Swaps in an antibody Fv against a staphylococcal DUF2922 protein

The target is a DUF2922 domain-containing protein from Staphylococcus: MSKTLELIFLNAANKPVKLQIPDLTQDVSEESARNAMNTLLETNALNPTAGKPVAVKSAQIIEKETHIIF

The starting antibody Fv, numbered sequentially along each chain, is: VH: EVQLVESGGGLVQPGGSLRLSCAASGFIFVLYAIHWVRQAPGKGLEWVASINLLDGEIYYADSVKGRFTISADTSKNTAYLQMNSLRAEDTAVYYCARDRGIGSDKSESGLEYWGQGTLVTVSS VL: DIQMTQSPSSLSASVGDRVTITCRASQSISNALAWYQQKPGKAPKLLIYSASSLQSGVPSRFSGSRSGTDFTLTISSLQPEDFATYYCQQSYSDLWTFGQGTKVEIK

Here is the predicted structure of the unmutated complex.
């Protein structure tokens, strides 16, 4: 079972821009997530088609569990 | 707190092999590039290799290309430098370091965090 | 390969002196230049990135500037803890290179 880290930004149109890091194997602190997101904004590293991110919104970890019924 | 800890240095004969480890903590490992930089005794800094875990790009200095392999194990937050066909001129303190930048804008680069180094001595 | 040529190779200075170190790139590297300080037996420490941006925690007496392919590190008033070797480093190319270093010694 692996976790996905989701970093959520807002673009200039106030729409979400997401970066997903699959197969996360480490714990993520608020400080480490904020530092990475601020660095991503500072360096203009993300160029999504919906518009570049301009602000940090949130960070979350998504876990999926599949139970086979049949 | 960001930490990088090198290990695996030692004495080795010419033509031998050695694997260095760089154990990382305190940051989201897969987002940052890891670099190896070496310094021969009494000499300056020489960049050796880099791995960008976000895009998978790997680069080597010409002096080590074909002999050294950089890699990482994201489950252990550890980068490695496999050094083969070692020569006397490879004798140095080897540092691992983390770039401050994330992504492709090289003007924002700078090796912000460094380990304390591990000594590799290549001698008969 | 992009060559980084530092000058001088060494210098002697007194506490309180203004010190300048130059680094010349063999081709245009935009602002992709960093400066490092290294004391004997220690790992290097990042001082300046992007030619002129001061790294967090570095004293404001350190500054960097660019004119074309010439880059300058300035220490406005040398302190006892500033006696060290300084390196420039370009990150413009995929193959990074350091300058050969400048040793700053007490006069």
């Amino acid at each position: 079972m692996s976790k996905t880290l989701e970093l959520i930004f807002l673009n200039a149109a106030n729409k979400p821009v997401k970066l997903q890091i699959p197969d996360l194997t480490q714990d993520v602190s608020e400080e480490s997530a904020r530092n990475a997101m601020n660095t991503l904004l500072e360096t203009n590293a993300l160029n999504p088609t919906a518009g570049k991110p301009v602000a940090v919104k949130s960070a979350q970890i998504i876990e999926k569990e599949t139970h086979i019924i049949f | 707190e960001v930490q990088l800890v090198e290990s695996g240095g030692g004495l080795v004969q010419p033509g031998g092999s050695l694997r260095l480890s760089c154990a990382a903590s305190g940051f989201i490992f897969v987002l940052y590039a890891i670099h190896w930089v070496r310094q021969a005794p009494g000499k300056g800094l020489e960049w050796v290799a880099s791995i960008n875990l976000l895009d998978g790009e790997i680069y080597y200095a010409d002096s080590v290309k074909g002999r050294f392999t950089i890699s990482a194990d994201t489950s252990k937050n550890t980068a490695y430098l496999q050094m083969n066909s070692l020569r006397a001129e490879d004798t140095a303190v080897y540092y691992c370091a983390r770039d401050r930048g994330i992504g492709s804008d090289k003007s924002e680069s700078g090796l912000e965090y460094w380990g304390q180094g591990t000594l590799v001595t290549v001698s008969s | 390969d992009i060559q980084m040529t530092q000058s001088p190779s060494s210098l002697s200075a007194s506490v309180g002196d203004r010190v300048t170190i130059t680094c010349r790139a063999s081709q245009s590297i935009s602002n992709a230049l960093a400066w490092y300080q290294q004391k004997p037996g220690k790992a290097p420490k990042l001082l300046i990135y992007s030619a002129s941006s001061l790294q967090s925690g570095v004293p404001s007496r350190f500054s960097g500037s660019r004119s074309g392919t010439d880059f300058t590190l300035t220490i406005s008033s040398l302190q006892p803890e500033d006696f060290a070797t300084y390196y420039c480093q370009q990150s413009y190319s995929d193959l990074w290179t350091f300058g050969q270093g400048t040793k700053v010694e007490i006069k």

All structures and outcomes here come from computer prediction, and none has been confirmed by experiment.

What happens if we swap heavy-chain Leu54 to Phe and Glu108 to Leu together?

Prediction: The pair is computed to be favorable and is carried forward. Leu54 has no stable contact, whereas Phe54 rests against target Leu40 and Ala45. Leu108 keeps the glutamate's contact with target Thr43 and adds target Glu42. Covering a hydrophobic patch and removing a negative charge near Glu42 could both help, but this trial cannot separate them.

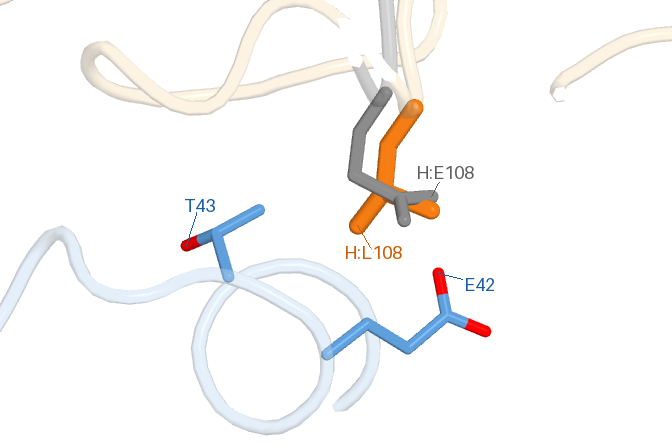
Heavy-chain Glu108 to Leu beside target Glu42 and Thr43, with the old side chain gray, the new one orange and target residues blue. Here and below, any dashes link polar atoms that lie close in one sampled model; the description keeps to bonds found in a majority of the models.

Does swapping heavy-chain Ser107 to Arg make a difference?

Prediction: It is computed to be neutral, and the best design so far stands. Neither side chain at this CDR-H3 position settles against the target, so the added charge has no evident partner there.

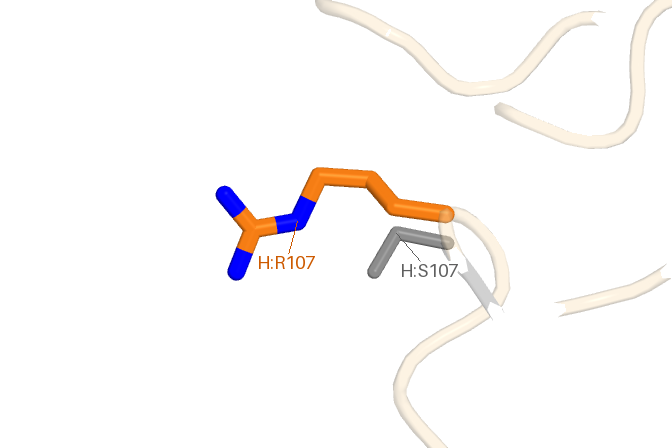
Heavy-chain Ser107 to Arg, with no target residue near enough to draw.

How about heavy-chain Ile28 to Asp, in CDR-H1?

Prediction: This swap is computed to be strongly unfavorable. Ile28 nestles among target Leu5, Val28 and Ser32, while the Asp variant cannot be placed on the target with confidence. A charged group would probably pay heavily for leaving water to enter this largely nonpolar site.

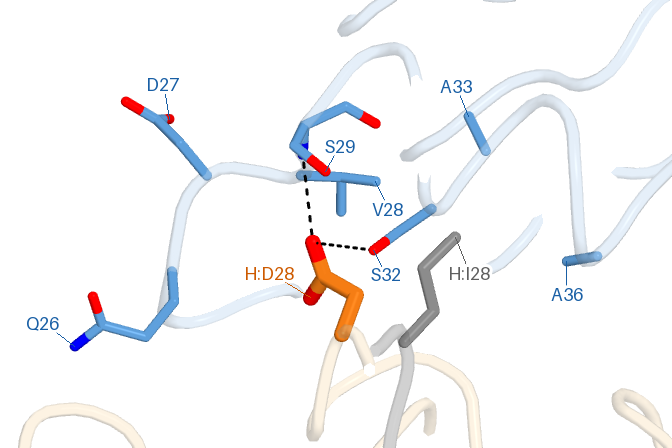
Heavy-chain Ile28 to Asp, with target residues including Val28, Ser32 and Ala36.

What follows from heavy-chain Val30 to Lys combined with Tyr32 to Phe?

Prediction: Together they are computed to be unfavorable, and neither is kept. Val30 only grazes target Ile21 and Gln26, whereas Lys30 lies against Ile21 and hydrogen-bonds to the backbone of target Pro22 and Asp23. Phe32 trades the tyrosine's faint contact with target Asn35 and Ala36 for packing against Thr39. Heavy-chain Ile28 and Ile102 also gain packing, but Ile102 loses its backbone hydrogen bond to target Thr43. The contacts do not clearly explain the decline, and neither swap can be blamed alone.

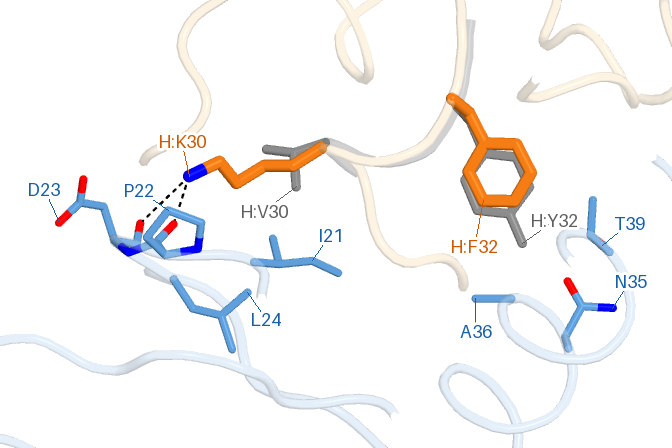
Heavy-chain Val30 to Lys and Tyr32 to Phe, with target residues including Ile21, Pro22, Asp23 and Thr39.

What does an added hydroxyl do, in heavy-chain Phe54 to Tyr?

Prediction: The effect is computed to be neutral, so Phe54 stays. Tyr54 leaves target Leu40 and Ala45 and merely brushes Leu19. The backbone hydrogen bond from heavy-chain Ile102 to target Thr43 disappears too, while heavy-chain Asp105 comes against target Ala45. That new contact may compensate, or the lost ones may be dispensable.

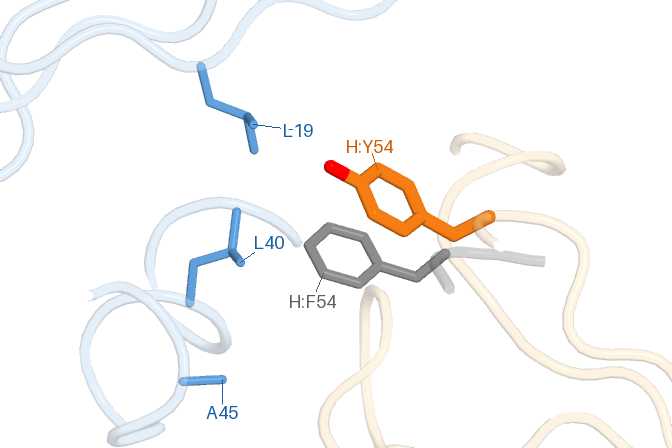
Heavy-chain Phe54 to Tyr near target Leu19, Leu40 and Ala45.

Suppose we swap heavy-chain Ile28 to Tyr. What would you expect?

Prediction: Tyrosine is computed to be strongly unfavorable. In place of isoleucine's fit against target Leu5, Val28 and Ser32, no reliable arrangement of the complex emerges. Since tyrosine is uncharged, the likely trouble this time is a ring too bulky for the site.

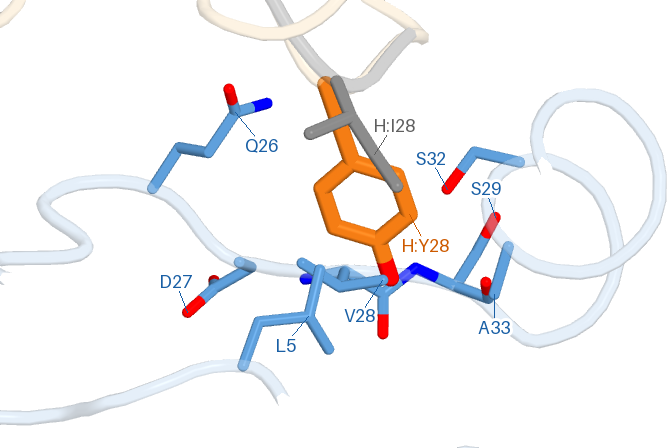
Heavy-chain Ile28 to Tyr, laid onto the earlier design's pose, with target residues including Leu5, Val28 and Ser32.

And heavy-chain Ile28 to Leu, which has the same atoms differently arranged?

Prediction: It is computed to be unfavorable, though less so than Asp or Tyr, and Ile28 remains. Leucine meets the same target residues, Leu5, Val28 and Ser32, so the partners alone do not explain the difference. Taken together, these swaps suggest a site that selects for shape as well as hydrophobicity, perhaps preferring isoleucine's branch close to the backbone.

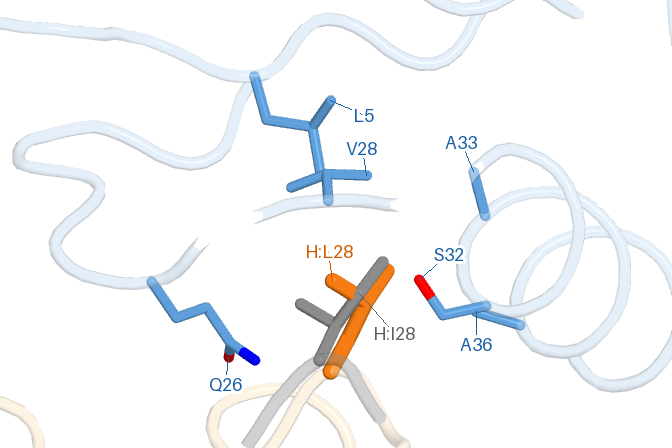
Heavy-chain Ile28 to Leu among target residues including Leu5, Val28 and Ser32.

How does heavy-chain Gly101 to Ser fare alongside Ser107 to Arg?

Prediction: The combination is computed to be favorable and becomes the best design so far. Gly101 skims target Thr39, Ser101 skims both Thr39 and Thr43, and Arg107 again finds no lasting partner. Because Arg107 alone is neutral, the gain points to Ser101, by itself or in concert with it. So faint a contact explains little, but serine may steady the loop by restricting a backbone that glycine leaves flexible.

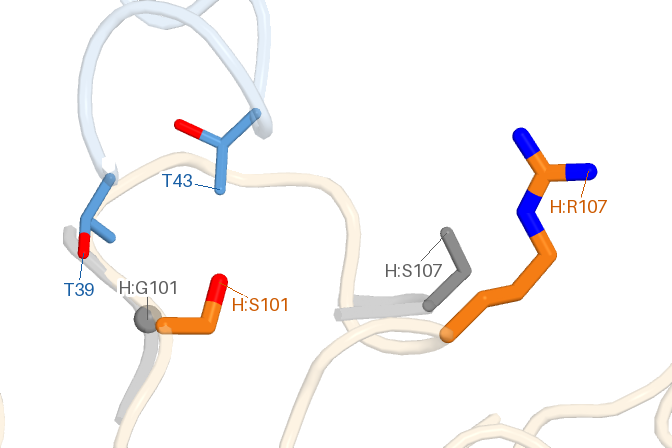
Heavy-chain Gly101 to Ser and Ser107 to Arg, with target Thr39 and Thr43.

Where do heavy-chain Phe54 to Met and Gly103 to Pro take us?

Prediction: This trial is computed to be strongly unfavorable, and both swaps are dropped. Met54 gives up the ring's packing against target Leu40 and Ala45, and Pro103 loses glycine's glancing contact with Ala45. Target Glu42 gains a hydrogen bond from light-chain Tyr49 but parts from heavy-chain Leu108. Since Tyr54 sheds the same packing at no net cost, a loop distorted by proline is a plausible contributor, though neither swap is tested alone.

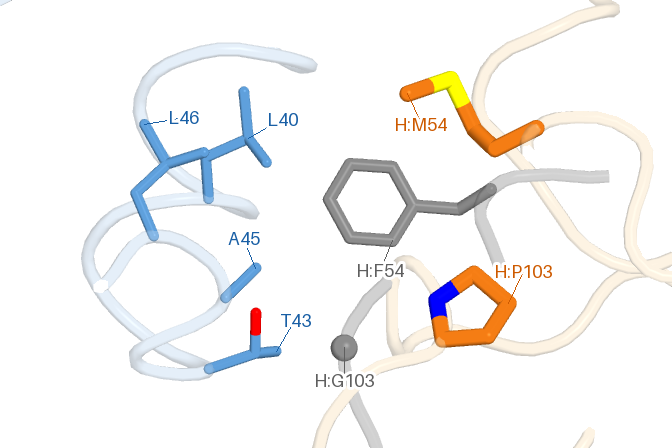
Heavy-chain Phe54 to Met and Gly103 to Pro, with target Leu40, Thr43, Ala45 and Leu46.

What about heavy-chain Phe27 to Tyr?

Prediction: The variant is computed to be about equal to the best design so far and is not adopted. Both residues make a backbone hydrogen bond to target Gln26, an interaction that should be largely indifferent to a hydroxyl on the ring.

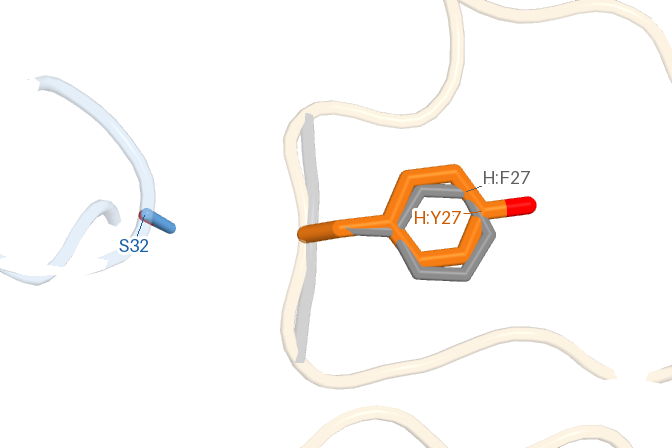
Heavy-chain Phe27 to Tyr near target Ser32.

Now take heavy-chain Phe54 to Leu with Arg100 to Phe. Which way does it go?

Prediction: These swaps are computed to be strongly unfavorable and are set aside. In the best design so far, Arg100 forms a salt bridge with target Glu42, while Phe100 makes only marginal contact with it and Thr39. Leu54 lets go of target Leu40 and Ala45, and heavy-chain Leu108 slips off Glu42. Breaking the charge pair is probably costly, but its share cannot be separated from that of Leu54.

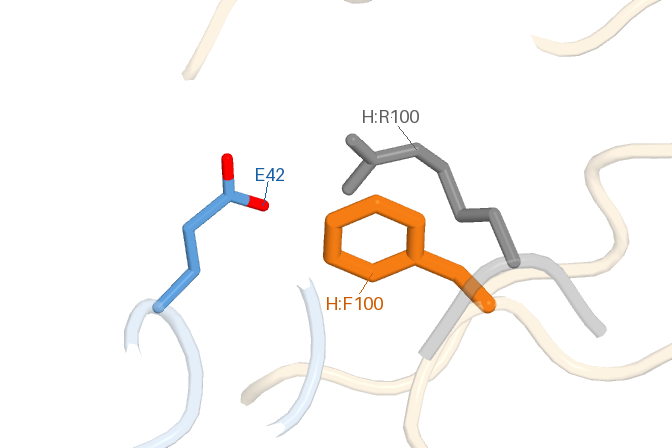
Heavy-chain Arg100 to Phe beside target Glu42.

Does removing a charge in CDR-H2, with heavy-chain Glu57 to Asn, matter?

Prediction: The change is computed to be neutral, and Glu57 stays. Neither residue engages the target consistently, which may be why the charge makes so little difference.

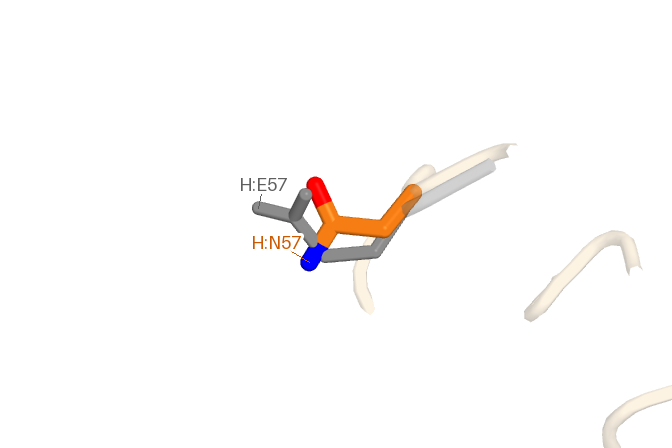
Heavy-chain Glu57 to Asn, with no target residue within drawing range.

What comes of heavy-chain Ile102 to Thr, in CDR-H3?

Prediction: Threonine is computed to be unfavorable, so Ile102 is retained. Isoleucine lies along a target helix, against Ala36, Thr39 and Leu40. The smaller, polar Thr102 replaces that packing with a hydrogen bond to target Thr43, and heavy-chain Leu108 loses touch with target Glu42. The hydrogen bond apparently does not repay the lost nonpolar burial.

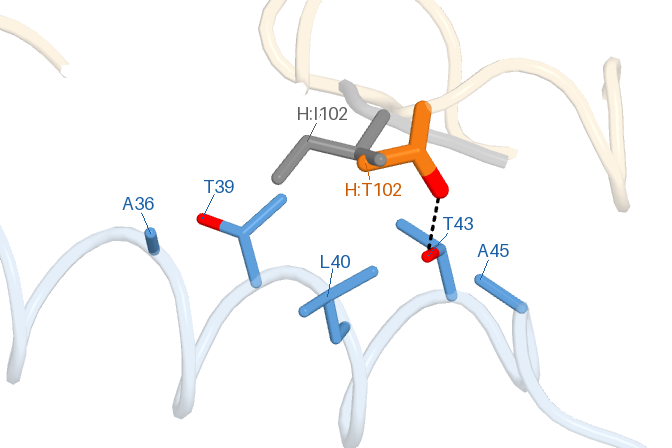
Heavy-chain Ile102 to Thr, with target Ala36, Thr39, Leu40, Thr43 and Ala45.

How would you judge heavy-chain Leu111 to Phe?

Prediction: This swap is computed to be favorable and joins the best design so far. Neither residue holds a contact with the target, and heavy-chain Leu108 even loses its contact with target Glu42, so the contacts do not explain the gain. The larger ring might support the base of CDR-H3 from within the antibody.

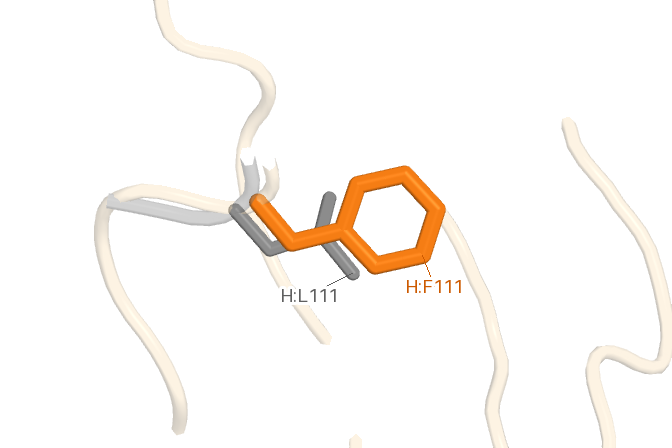
Heavy-chain Leu111 to Phe, with no target residue close enough to show.

And what of heavy-chain Leu31 to Met?

Prediction: Methionine is computed to be strongly unfavorable, and Leu31 stays. Leucine sits against target Ile21, while the longer Met31 also reaches target Leu7, Ala36 and Leu40. Heavy-chain Ile28 picks up target Ser32, but heavy-chain Ile102 loses its backbone hydrogen bond to target Thr43. That bond also vanishes in the neutral Tyr54 trial, so it hardly accounts for so large a drop. Perhaps the deeper reach strains the overall fit.

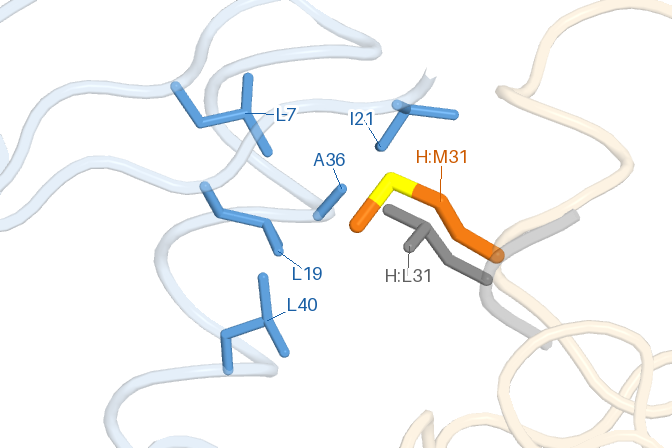
Heavy-chain Leu31 to Met, with target Leu7, Leu19, Ile21, Ala36 and Leu40.

The best design overall carries heavy-chain Leu54 to Phe, Gly101 to Ser, Ser107 to Arg, Glu108 to Leu and Leu111 to Phe. It is computed to be strongly favorable relative to the start, and its interface is predicted with confidence.

Its sequence is: VH: EVQLVESGGGLVQPGGSLRLSCAASGFIFVLYAIHWVRQAPGKGLEWVASINLFDGEIYYADSVKGRFTISADTSKNTAYLQMNSLRAEDTAVYYCARDRSIGSDKRLSGFEYWGQGTLVTVSS VL: DIQMTQSPSSLSASVGDRVTITCRASQSISNALAWYQQKPGKAPKLLIYSASSLQSGVPSRFSGSRSGTDFTLTISSLQPEDFATYYCQQSYSDLWTFGQGTKVEIK

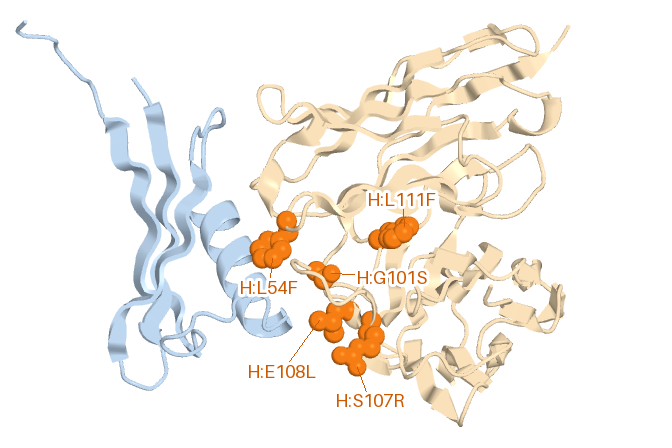
The whole final complex, with the target pale blue, the binder pale orange and the side chains that differ from the start as orange spheres.

So what does this target want from a binder? The predictions favor a closely fitted, largely hydrophobic heavy-chain surface: Ile28 against target Leu5 and Val28, Leu31 against target Ile21, and Ile102 along target Ala36, Thr39 and Leu40. They also favor, as a pair, heavy-chain Phe54 by target Leu40 and Ala45 and heavy-chain Leu108 by target Thr43, with Tyr an acceptable ring at position 54.

Around this core, heavy-chain Arg100 pairs with target Glu42, and backbone hydrogen bonds link heavy-chain Phe27 and Phe29 to target Gln26, heavy-chain Thr74 to target Thr25, and heavy-chain Ile102 to target Thr43. Heavy-chain Phe111, and Ser101 accompanied by Arg107, are favored despite little or no direct contact.

On the heavy chain, the predictions argue against charge, bulk or altered branching at 28, methionine at 31 and a small polar side chain at 102. They also disfavor Lys30 with Phe32, Met54 with Pro103, and Leu54 with Phe100, each judged only as a pair. Against this target, the shape of a side chain appears to matter more than how many residues it reaches.